# A nanobody against a carboxymuconolactone decarboxylase family protein

The target, a member of this family from Nonomuraea africana: MFGGRPPVEQIALLVAQENGCTYCVSAHTLRGSRMGLTAEELLRTRAAQDDDVHVGAVLALTQAIVRTAGRVDSAALATARAAGVTDEEVAEIVAHIALNTLSNYFSHVAEPDLDFPEVSA

The starting binder, a nanobody of 122 residues: QVQLVETGGGLVQAGGSLRLSCAASGNITHFDDMGWYRQAPGKQRELVAAITEGGRANYADSVQGRFTISRDNAKNAVYLQMNSLTPEDTAVYFCNALWWYYGIHPVLREYWGQGTQVTVSS

Here is the predicted structure of the unmutated complex.
């Protein structure tokens, strides 16, 4: 579906931002830069934005789902679909939110040492 | 303890080529992502090229088309073929690798080499 490309990493970064996990934001910022995302693109991702209309819609829907615990407004869902977000992509977004929230919560509980550049959530 | 060791740096004339190699010193562990950074005097360290475990590469704009990154996963080694070198490529080049583990608390580790000097004379 997303193929493990920038949208997957961008979803991971955004979920970490929304869950306030500094370790996870730092890790996903480093990984995203290694995949070719610029500092500006990473910053926009943390604000649920991207200049690509489809990626921007994926991120906006991701943020809406996280903030409402899945109780998204029908208007938000309609907006995402108008930008080309498919039902399969919606399912993938939900799956990635769940996966990354699991990681974020484990990181909060474990309080791992940060031995790469810090980016505060 | 794992350390990354770079070889292949040196002095070369503009238009020339160099190949950098980096391999893990010590025992074991795959790396999920490997890459090369460089730092010229008075400048910030910048990512030059990176390659995922699956072989997807990405490059800084300034080296696109001239440099090629590759890796040998069995050896935990990464290589940088540098062609059409210019004096602006003069820098210390650092090998870098990322490892991550998913378990009860996910972990990311970053490893650095000591750096190798590349000097391109005009």
């Amino acid at each position: 579906m997303f193929g493990g490309r920038p949208p997957v990493e961008q979803i991971a970064l955004l979920v970490a931002q929304e869950n306030g996990c500094t370790y996870c934001v730092s890790a996903h910022t480093l990984r995203g830069s290694r995949m070719g995302l610029t500092a500006e693109e990473l910053l926009r991702t943390r604000a649920a934005q991207d200049d690509d209309v489809h990626v921007g819609a994926v991120l906006a829907l991701t943020q809406a789902i996280v903030r409402t615990a899945g109780r998204v407004d029908s208007a938000a869902l309609a907006t995402a679909r108008a930008a080309g977000v498919t039902d399969e992509e919606v399912a993938e977004i939900v799956a990635h939110i769940a996966l990354n929230t699991l990681s974020n919560y484990f990181s909060h509980v474990a309080e791992p040492d940060l031995d790469f550049p810090e980016v505060s959530a | 303890q794992v350390q990354l060791v770079e070889t292949g740096g040196g002095l070369v004339q503009a238009g020339g080529s160099l190949r950098l190699s980096c391999a893990a010193s010590g025992n074991i562990t795959h790396f999920d992502d490997m890459g090369w950074y460089r730092q010229a005097p008075g400048k910030q360290r910048e990512l030059v090229a990176a390659i995922t475990e699956g072989g997807r590469a990405n490059y800084a704009d300034s080296v696109q088309g001239r440099f090629t990154i590759s890796r040998d996963n069995a050896k935990n080694a990464v290589y940088l073929q540098m062609n059409s070198l210019t004096p602006e490529d003069t820098a210390v080049y650092f090998c870098n690798a990322l490892w991550w583990y998913y378990g009860i608390h996910p972990v990311l580790r970053e490893y650095w080499g000591q750096g190798t000097q590349v000097t391109v004379s005009s």

The site was mostly helical. One stretch of the target, from Tyr23 to Met35, mixed hydrophobic side chains with the positive charges of Arg31 and Arg34. Another ran from Leu99 to Phe106, and Pro6 and the loop residues Gly36, Asp115 and Phe116 completed the surface. Numbering is sequential along each chain and follows no antibody scheme.

All structures and effects on binding described here were computed, and none was measured in the laboratory. Each design was compared with its parent, the best design up to that point.

## Around the target's Arg34 and Phe106

Design 1 combined M34L in CDR1 with I104T in CDR3. Met34 had only grazed the target's Arg34, while Ile104 rested against its Phe106. The pair was predicted to be tolerated, without benefit, and the parent was kept. Leu34 made a backbone hydrogen bond to Arg34, but the smaller, polar threonine hardly reached Phe106, so a gain may have offset a loss.

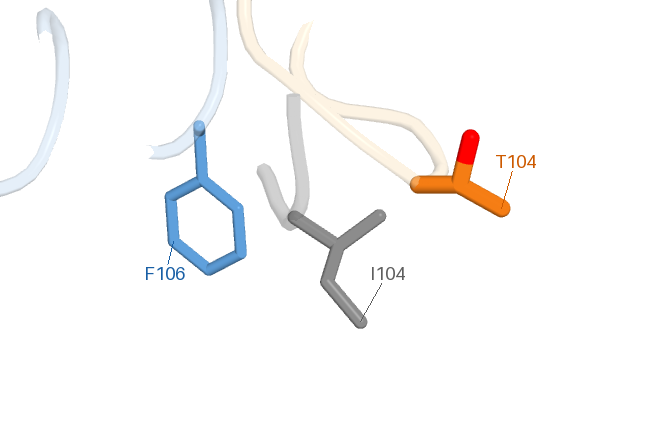
I104T beside the target's Phe106, with the old side chain in gray, the new one in orange and the target in blue. Each close-up shows one of several predicted models, with close polar atoms joined by dashes; a bond that most other predictions lack is treated as absent in the text.

Design 2 made the single replacement L98V in CDR3, where leucine lay against the target's Arg34. It was predicted to be damaging. No reliable pose emerged, so new contacts could not be assigned. Valine is shorter and branches closer to the backbone, and it may have been unable to fill the same space.

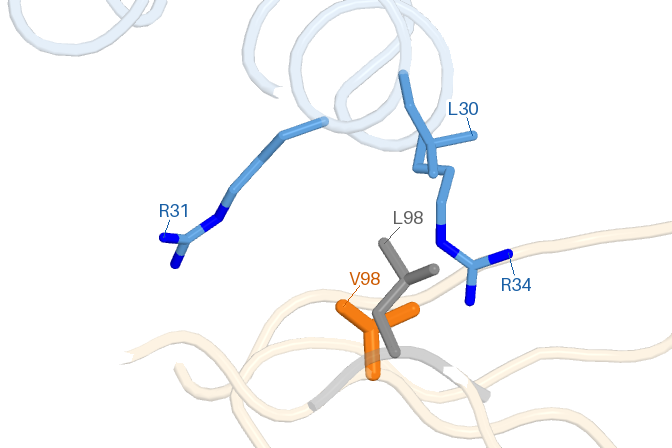
L98V with the target's Leu30, Arg31 and Arg34.

Design 3 paired G35E with L108T. Gly35 had just reached the target's Arg34, whereas Leu108 contacted its Ala27, Leu30 and Phe116 and made a backbone hydrogen bond to its Tyr23. The predicted effect was damaging, again without a trustworthy pose. Crowding by glutamate or the loss of leucine's hydrophobic surface could have been responsible.

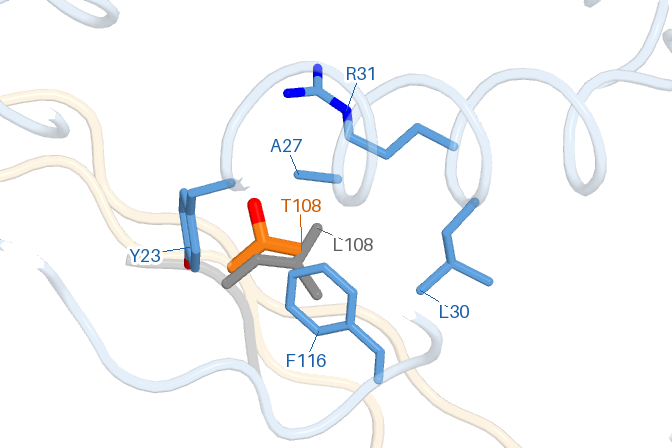
L108T with the target's Tyr23, Ala27, Leu30, Arg31 and Phe116.

Design 4 carried T29S and D33S, both in CDR1. Thr29 had no lasting contact with the target, and Asp33 only brushed its Arg34. Together they were predicted to be advantageous, and this design became the parent. Ser29 remained out of contact, but Ser33 settled against Arg34. The binder also gained a salt bridge from Asp32 to the target's Arg31 and a hydrogen bond from Tyr37 to Arg34. The small serine at 33 may have let the loop sit closer, although neither replacement was tested alone.

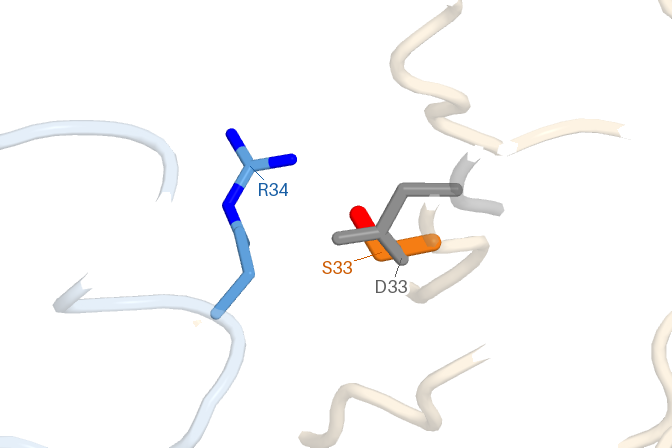
D33S beside the target's Arg34.

Design 5 introduced I104V, shortening an isoleucine that in this parent made only glancing contact with the target's Phe106. The change was predicted to be neutral and was not retained. Valine lay against the aromatic ring, suggesting that either aliphatic side chain could serve here.

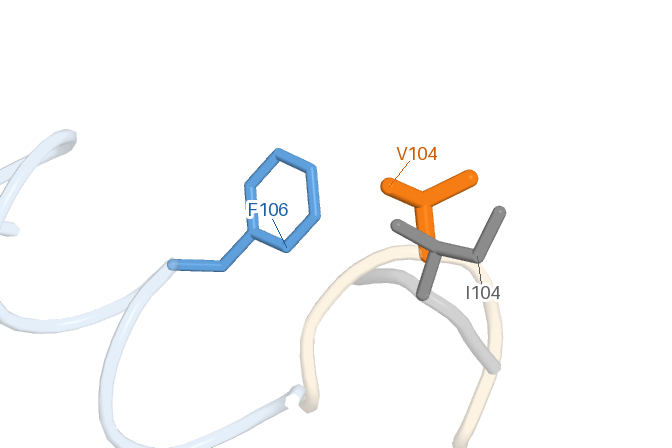
I104V beside the target's Phe106.

## CDR3 and CDR2 along the target helices

Design 6 joined R56D in CDR2 to L108I. Arg56 had skimmed the target's Gly4, Arg5 and Met35, and Leu108 lay against its Ala27, Arg31 and Phe116. The combination was predicted to be damaging. Asp56 found no stable partner despite the nearby Arg5, and Ile108 kept Ala27 and Phe116 but lost Arg31. Contacts made by the binder's Leu98 and Tyr102 also lapsed, so the disturbance may have spread along CDR3.

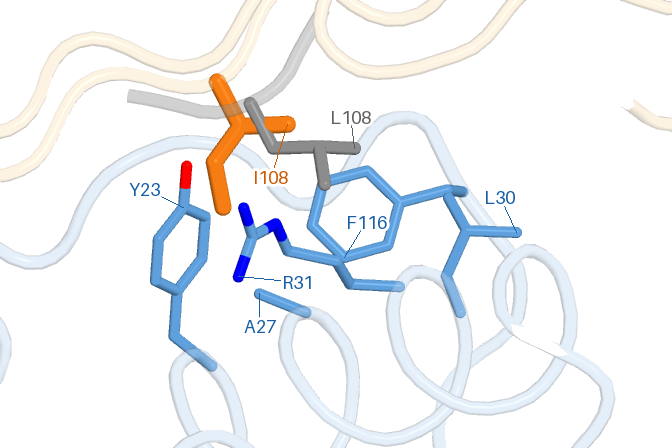
L108I with the target's Tyr23, Ala27, Leu30, Arg31 and Phe116.

Design 7 made one replacement, Y102Q. The tyrosine had leaned on the target's Leu99 and Ser103 and hydrogen bonded to its Asn100. Glutamine was predicted to be strongly advantageous and was carried forward. It preserved the Leu99 contact and the bond to Asn100 while adding a hydrogen bond to Ser103. Its flexible side chain ends in an amide that can both donate and accept, which probably suited this polar patch better than a rigid ring.

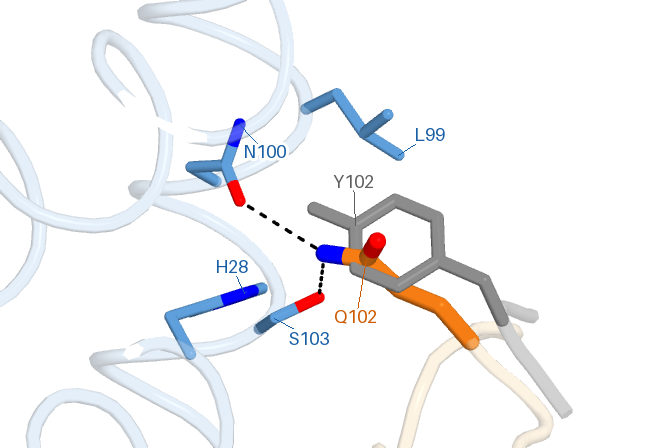
Y102Q with the target's His28, Leu99, Asn100 and Ser103.

In design 8, H105Y enlarged a residue that touched the target's Phe106 and Pro112. This was predicted to be damaging. Tyrosine kept both contacts and reached the target's Ser103, but the binder's Leu108 parted from Arg31 of the target. The local contacts did not explain the result, though the larger ring may have displaced the loop.

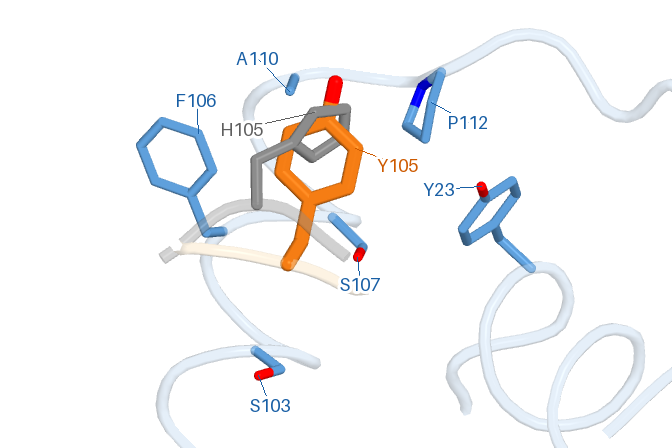
H105Y with the target's Tyr23, Ser103, Phe106, Ser107, Ala110 and Pro112.

Design 9 combined L98F and P106E. Leu98 had contacted the target's Leu30 and Arg34, and Pro106 its Ser103. The pair was predicted to be severely damaging, even though both residues gained contacts. Phe98 added the target's Arg31, while Glu106 touched its Ala27 and hydrogen bonded to its Tyr23, His28 and Ser103. However, the binder lost the Asp32 salt bridge and the bond from Asn58 to the backbone of Arg34. The ring may have pushed these partners apart, and partly burying a carboxylate may also have been costly.

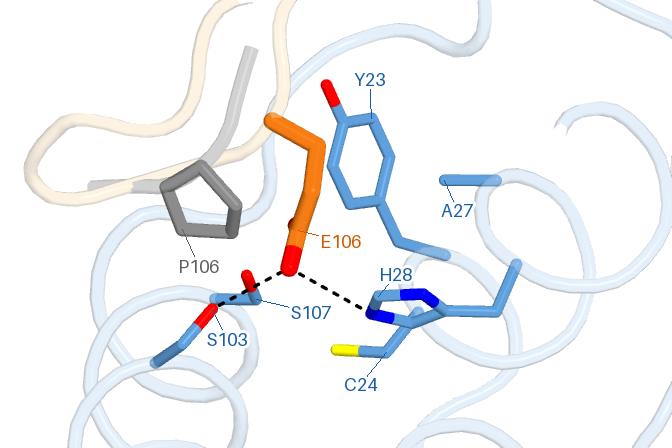
P106E with the target's Tyr23, Cys24, Ala27, His28, Ser103 and Ser107.

Design 10 introduced N58D and L98D. Asn58 had bonded to the backbone of the target's Arg34 and touched its Gly36, while Leu98 lay against its Leu30 and Arg34. The predicted effect was strongly damaging, and no dependable pose was found. Aspartate lacks asparagine's hydrogen bond donor and leucine's hydrophobic surface, and attraction to the nearby arginines apparently did not compensate.

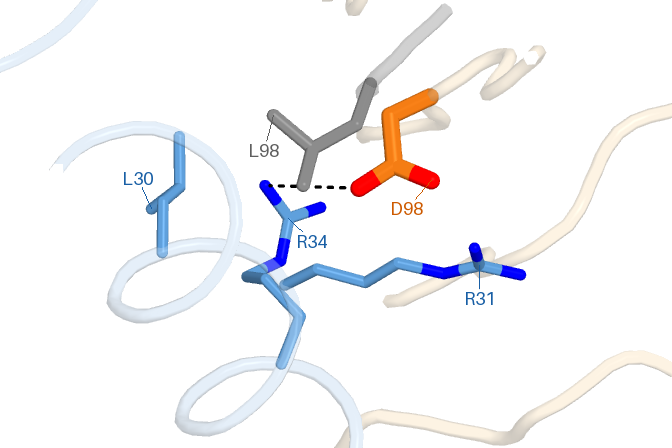
L98D with the target's Leu30, Arg31 and Arg34.

Design 11 carried W100F and Q102V. Trp100 had rested on the target's His28 and Arg31, and Gln102 touched its Leu99 and bonded to its Asn100 and Ser103. These replacements were predicted to be highly damaging. Phe100 kept the tryptophan's partners, but Val102 merely grazed Ser103. The likelier cause was the valine, whose side chain cannot form hydrogen bonds.

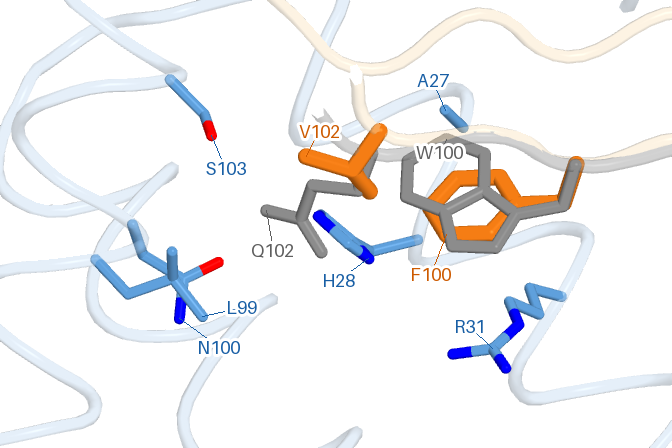
W100F and Q102V with the target's Ala27, His28, Arg31, Leu99, Asn100 and Ser103.

Design 12 paired W100D with H105M, replacing one ring that met the target's His28 and Arg31 and another that met its Phe106 and Pro112. The result was predicted to be damaging. Asp100 formed a salt bridge with Arg31 but left His28, and Met105 retained only Phe106. The binder's Asp32 lost its own bridge to Arg31, and Gln102 lost its hydrogen bonds. The new acid may simply have competed for an arginine that already had a partner.

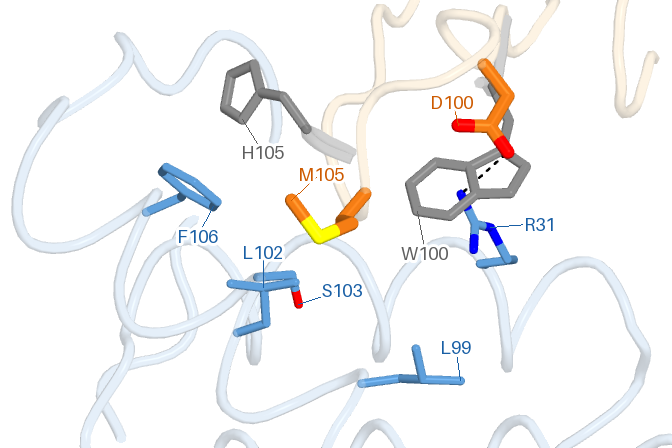
H105M and W100D, with the old binder laid onto the new pose, beside the target's Arg31, Leu99, Leu102, Ser103 and Phe106.

Design 13 combined W100F with P106I. Trp100 had contacted the target's His28 and Arg31, and Pro106 only its Ser103. Predicted to be advantageous, the pair entered the parent. Phe100 held the same partners, while Ile106 spread across the target's Tyr23, Cys24, His28 and Ser103 and took over the backbone hydrogen bond to Tyr23 from the binder's Leu108. Isoleucine plausibly filled this space without the charge that glutamate had brought, although its contribution was not isolated.

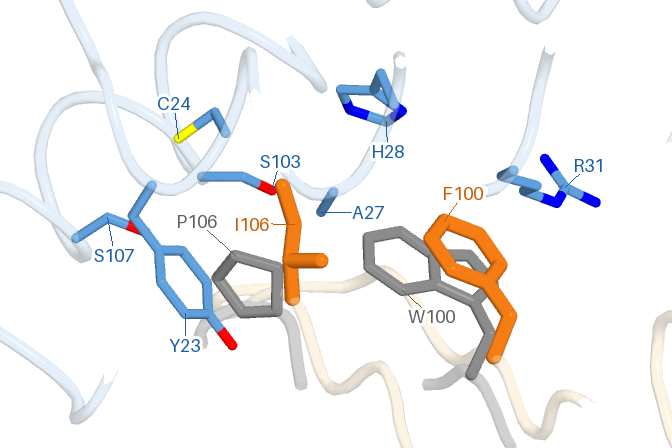
P106I and W100F with the target's Tyr23, Cys24, Ala27, His28, Arg31, Ser103 and Ser107.

Design 14 made the replacements I104L and L108D. Ile104 had touched the target's Leu102 and Phe106, and Leu108 covered its Ala27, Leu30 and Phe116. The combination was predicted to be severely damaging. Leu104 kept only Phe106, Asp108 kept only Phe116, and the pose shifted, rearranging the contacts around the target's Arg34. A charge on a hydrophobic patch was probably the larger disturbance.

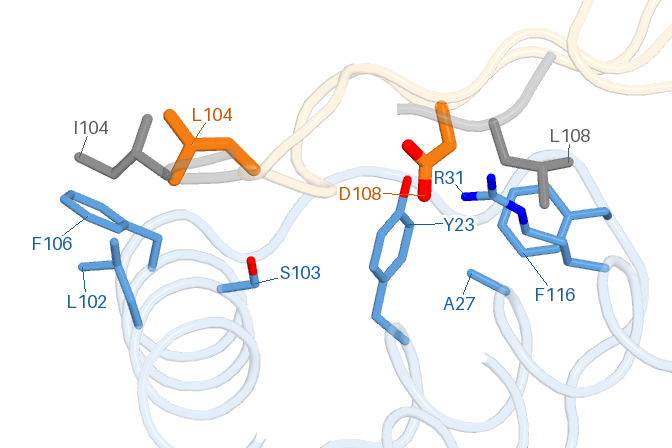
L108D and I104L with the target's Tyr23, Ala27, Arg31, Leu102, Ser103, Phe106 and Phe116.

Design 15 joined Q102Y to R109K. Gln102 had engaged the target's Leu99, Asn100 and Ser103, whereas Arg109 had no persistent partner. The predicted effect was damaging, despite a new salt bridge from Lys109 to the target's Asp115. Tyrosine bonded to Asn100 but not Ser103, and the binder's Phe100 and Ile106 also gave up contacts. This agreed with the preference for glutamine inferred from design 7.

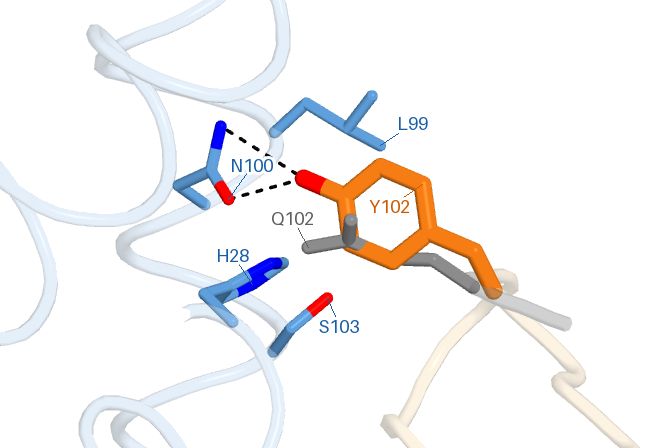
Q102Y with the target's His28, Leu99, Asn100 and Ser103.

## The target helix from Leu30 to Met35

Design 16 carried D32L and L98F. Asp32 had formed the salt bridge with the target's Arg31, and Leu98 lay against its Leu30 and Arg31. Together they were predicted to be strongly damaging. Leu32 touched the target's Arg31 and Met35 but could not pair with a charge, and Phe98 extended to its Arg34. As in design 9, the binder's Asn58 lost its bond to the target backbone, suggesting that a ring at 98 crowded this region.

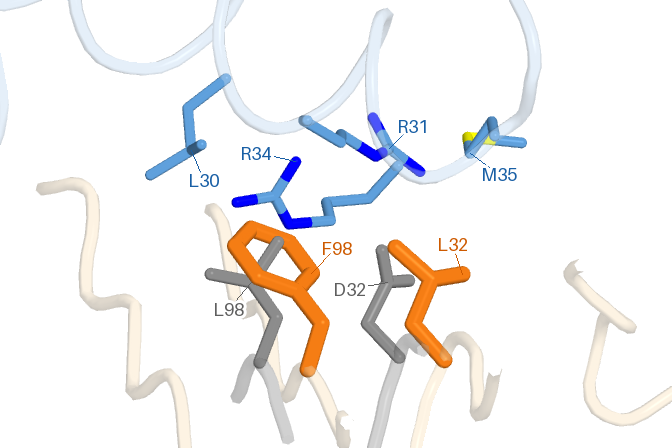
L98F and D32L with the target's Leu30, Arg31, Arg34 and Met35.

Design 17 altered CDR2 with R56Q and N58Q. Both old residues had bonded to the target backbone, Arg56 at Gly4 and Met35, and Asn58 at Arg34. The pair was predicted to be tolerated, but offered no gain and was not kept. Gln56 only brushed Met35, while Gln58 bonded to the backbone of the target's Ser33 as well as Arg34. These changes may have roughly cancelled.

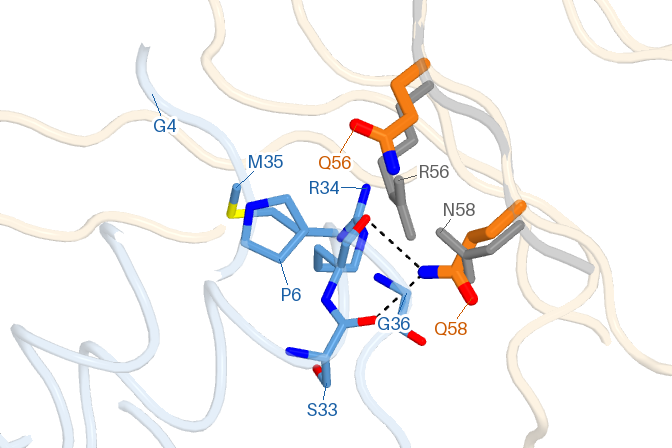
N58Q and R56Q with the target's Gly4, Pro6, Ser33, Arg34, Met35 and Gly36.

Design 18 combined M34F with E110Q. The binder's Met34 had no consistent contact, and Glu110 formed a salt bridge with the target's Arg34. The replacements were predicted to be advantageous and were retained. Phe34 scarcely reached Arg34, and Gln110 gave up the bridge to lie against the target's Leu30. Arg34 left the binder's Tyr37 but gained hydrogen bonds with its Ser33 and contact with its Leu98. The arginine may have found a better seat against CDR1, through either replacement or both.

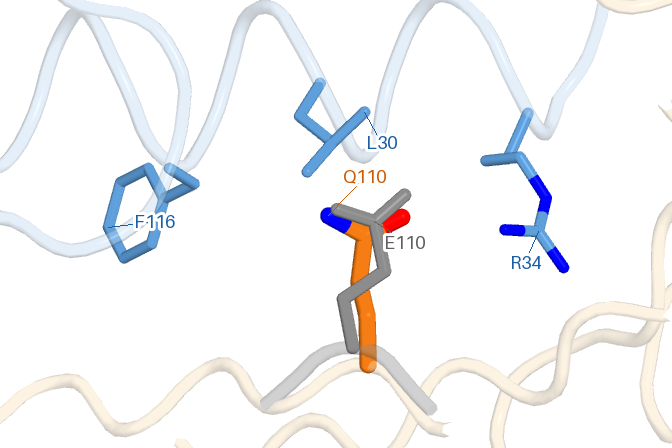
E110Q with the target's Leu30, Arg34 and Phe116.

## The whole interface

Design 18 was the best overall and was predicted to be far better than the start, with a confidently modelled interface. It carried T29S, D33S, M34F, W100F, Y102Q, P106I and E110Q.

Its sequence: QVQLVETGGGLVQAGGSLRLSCAASGNISHFDSFGWYRQAPGKQRELVAAITEGGRANYADSVQGRFTISRDNAKNAVYLQMNSLTPEDTAVYFCNALWFYQGIHIVLRQYWGQGTQVTVSS

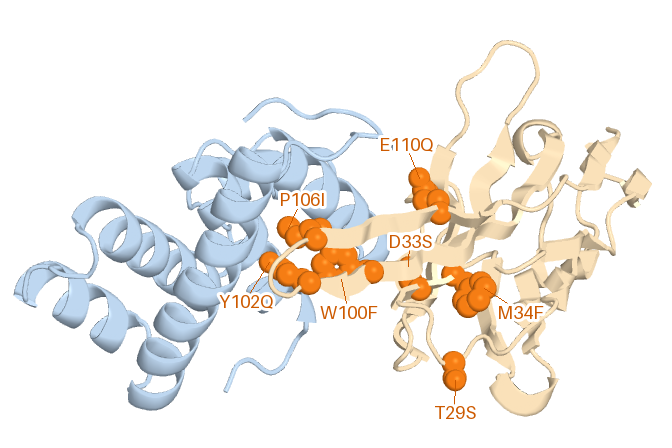
The final complex, with the target in pale blue, the binder in pale orange and the side chains that differ from the start as orange spheres.

The predictions favored a binder that treated the target's Arg31 and Arg34 differently. Arg31 took an acidic partner, the binder's Asp32, with an aromatic ring at position 100 alongside. Arg34 was enclosed by neutral binder residues, with hydrogen bonds from Ser33, Asn58 and Asn96 and hydrophobic contact from Leu47, Ala50 and Leu98.

In CDR3, the clearest predicted preference was for glutamine at 102, facing the target's Asn100 and Ser103. Aliphatic residues were favored around it: isoleucine or valine at 104 against the target's Phe106, isoleucine at 106 against its Tyr23, Cys24 and His28, and leucine at 108 over its Ala27, Leu30 and Phe116.

The predictions disfavored tyrosine at binder position 105 and every design that replaced Leu98 or Leu108. They also disfavored every design that added an acid, despite the site's positive charge, although each acid came with a second replacement. Extra contacts were best avoided when they came at the expense of the Asp32 salt bridge or the hydrogen bonds of Asn58 and Gln102.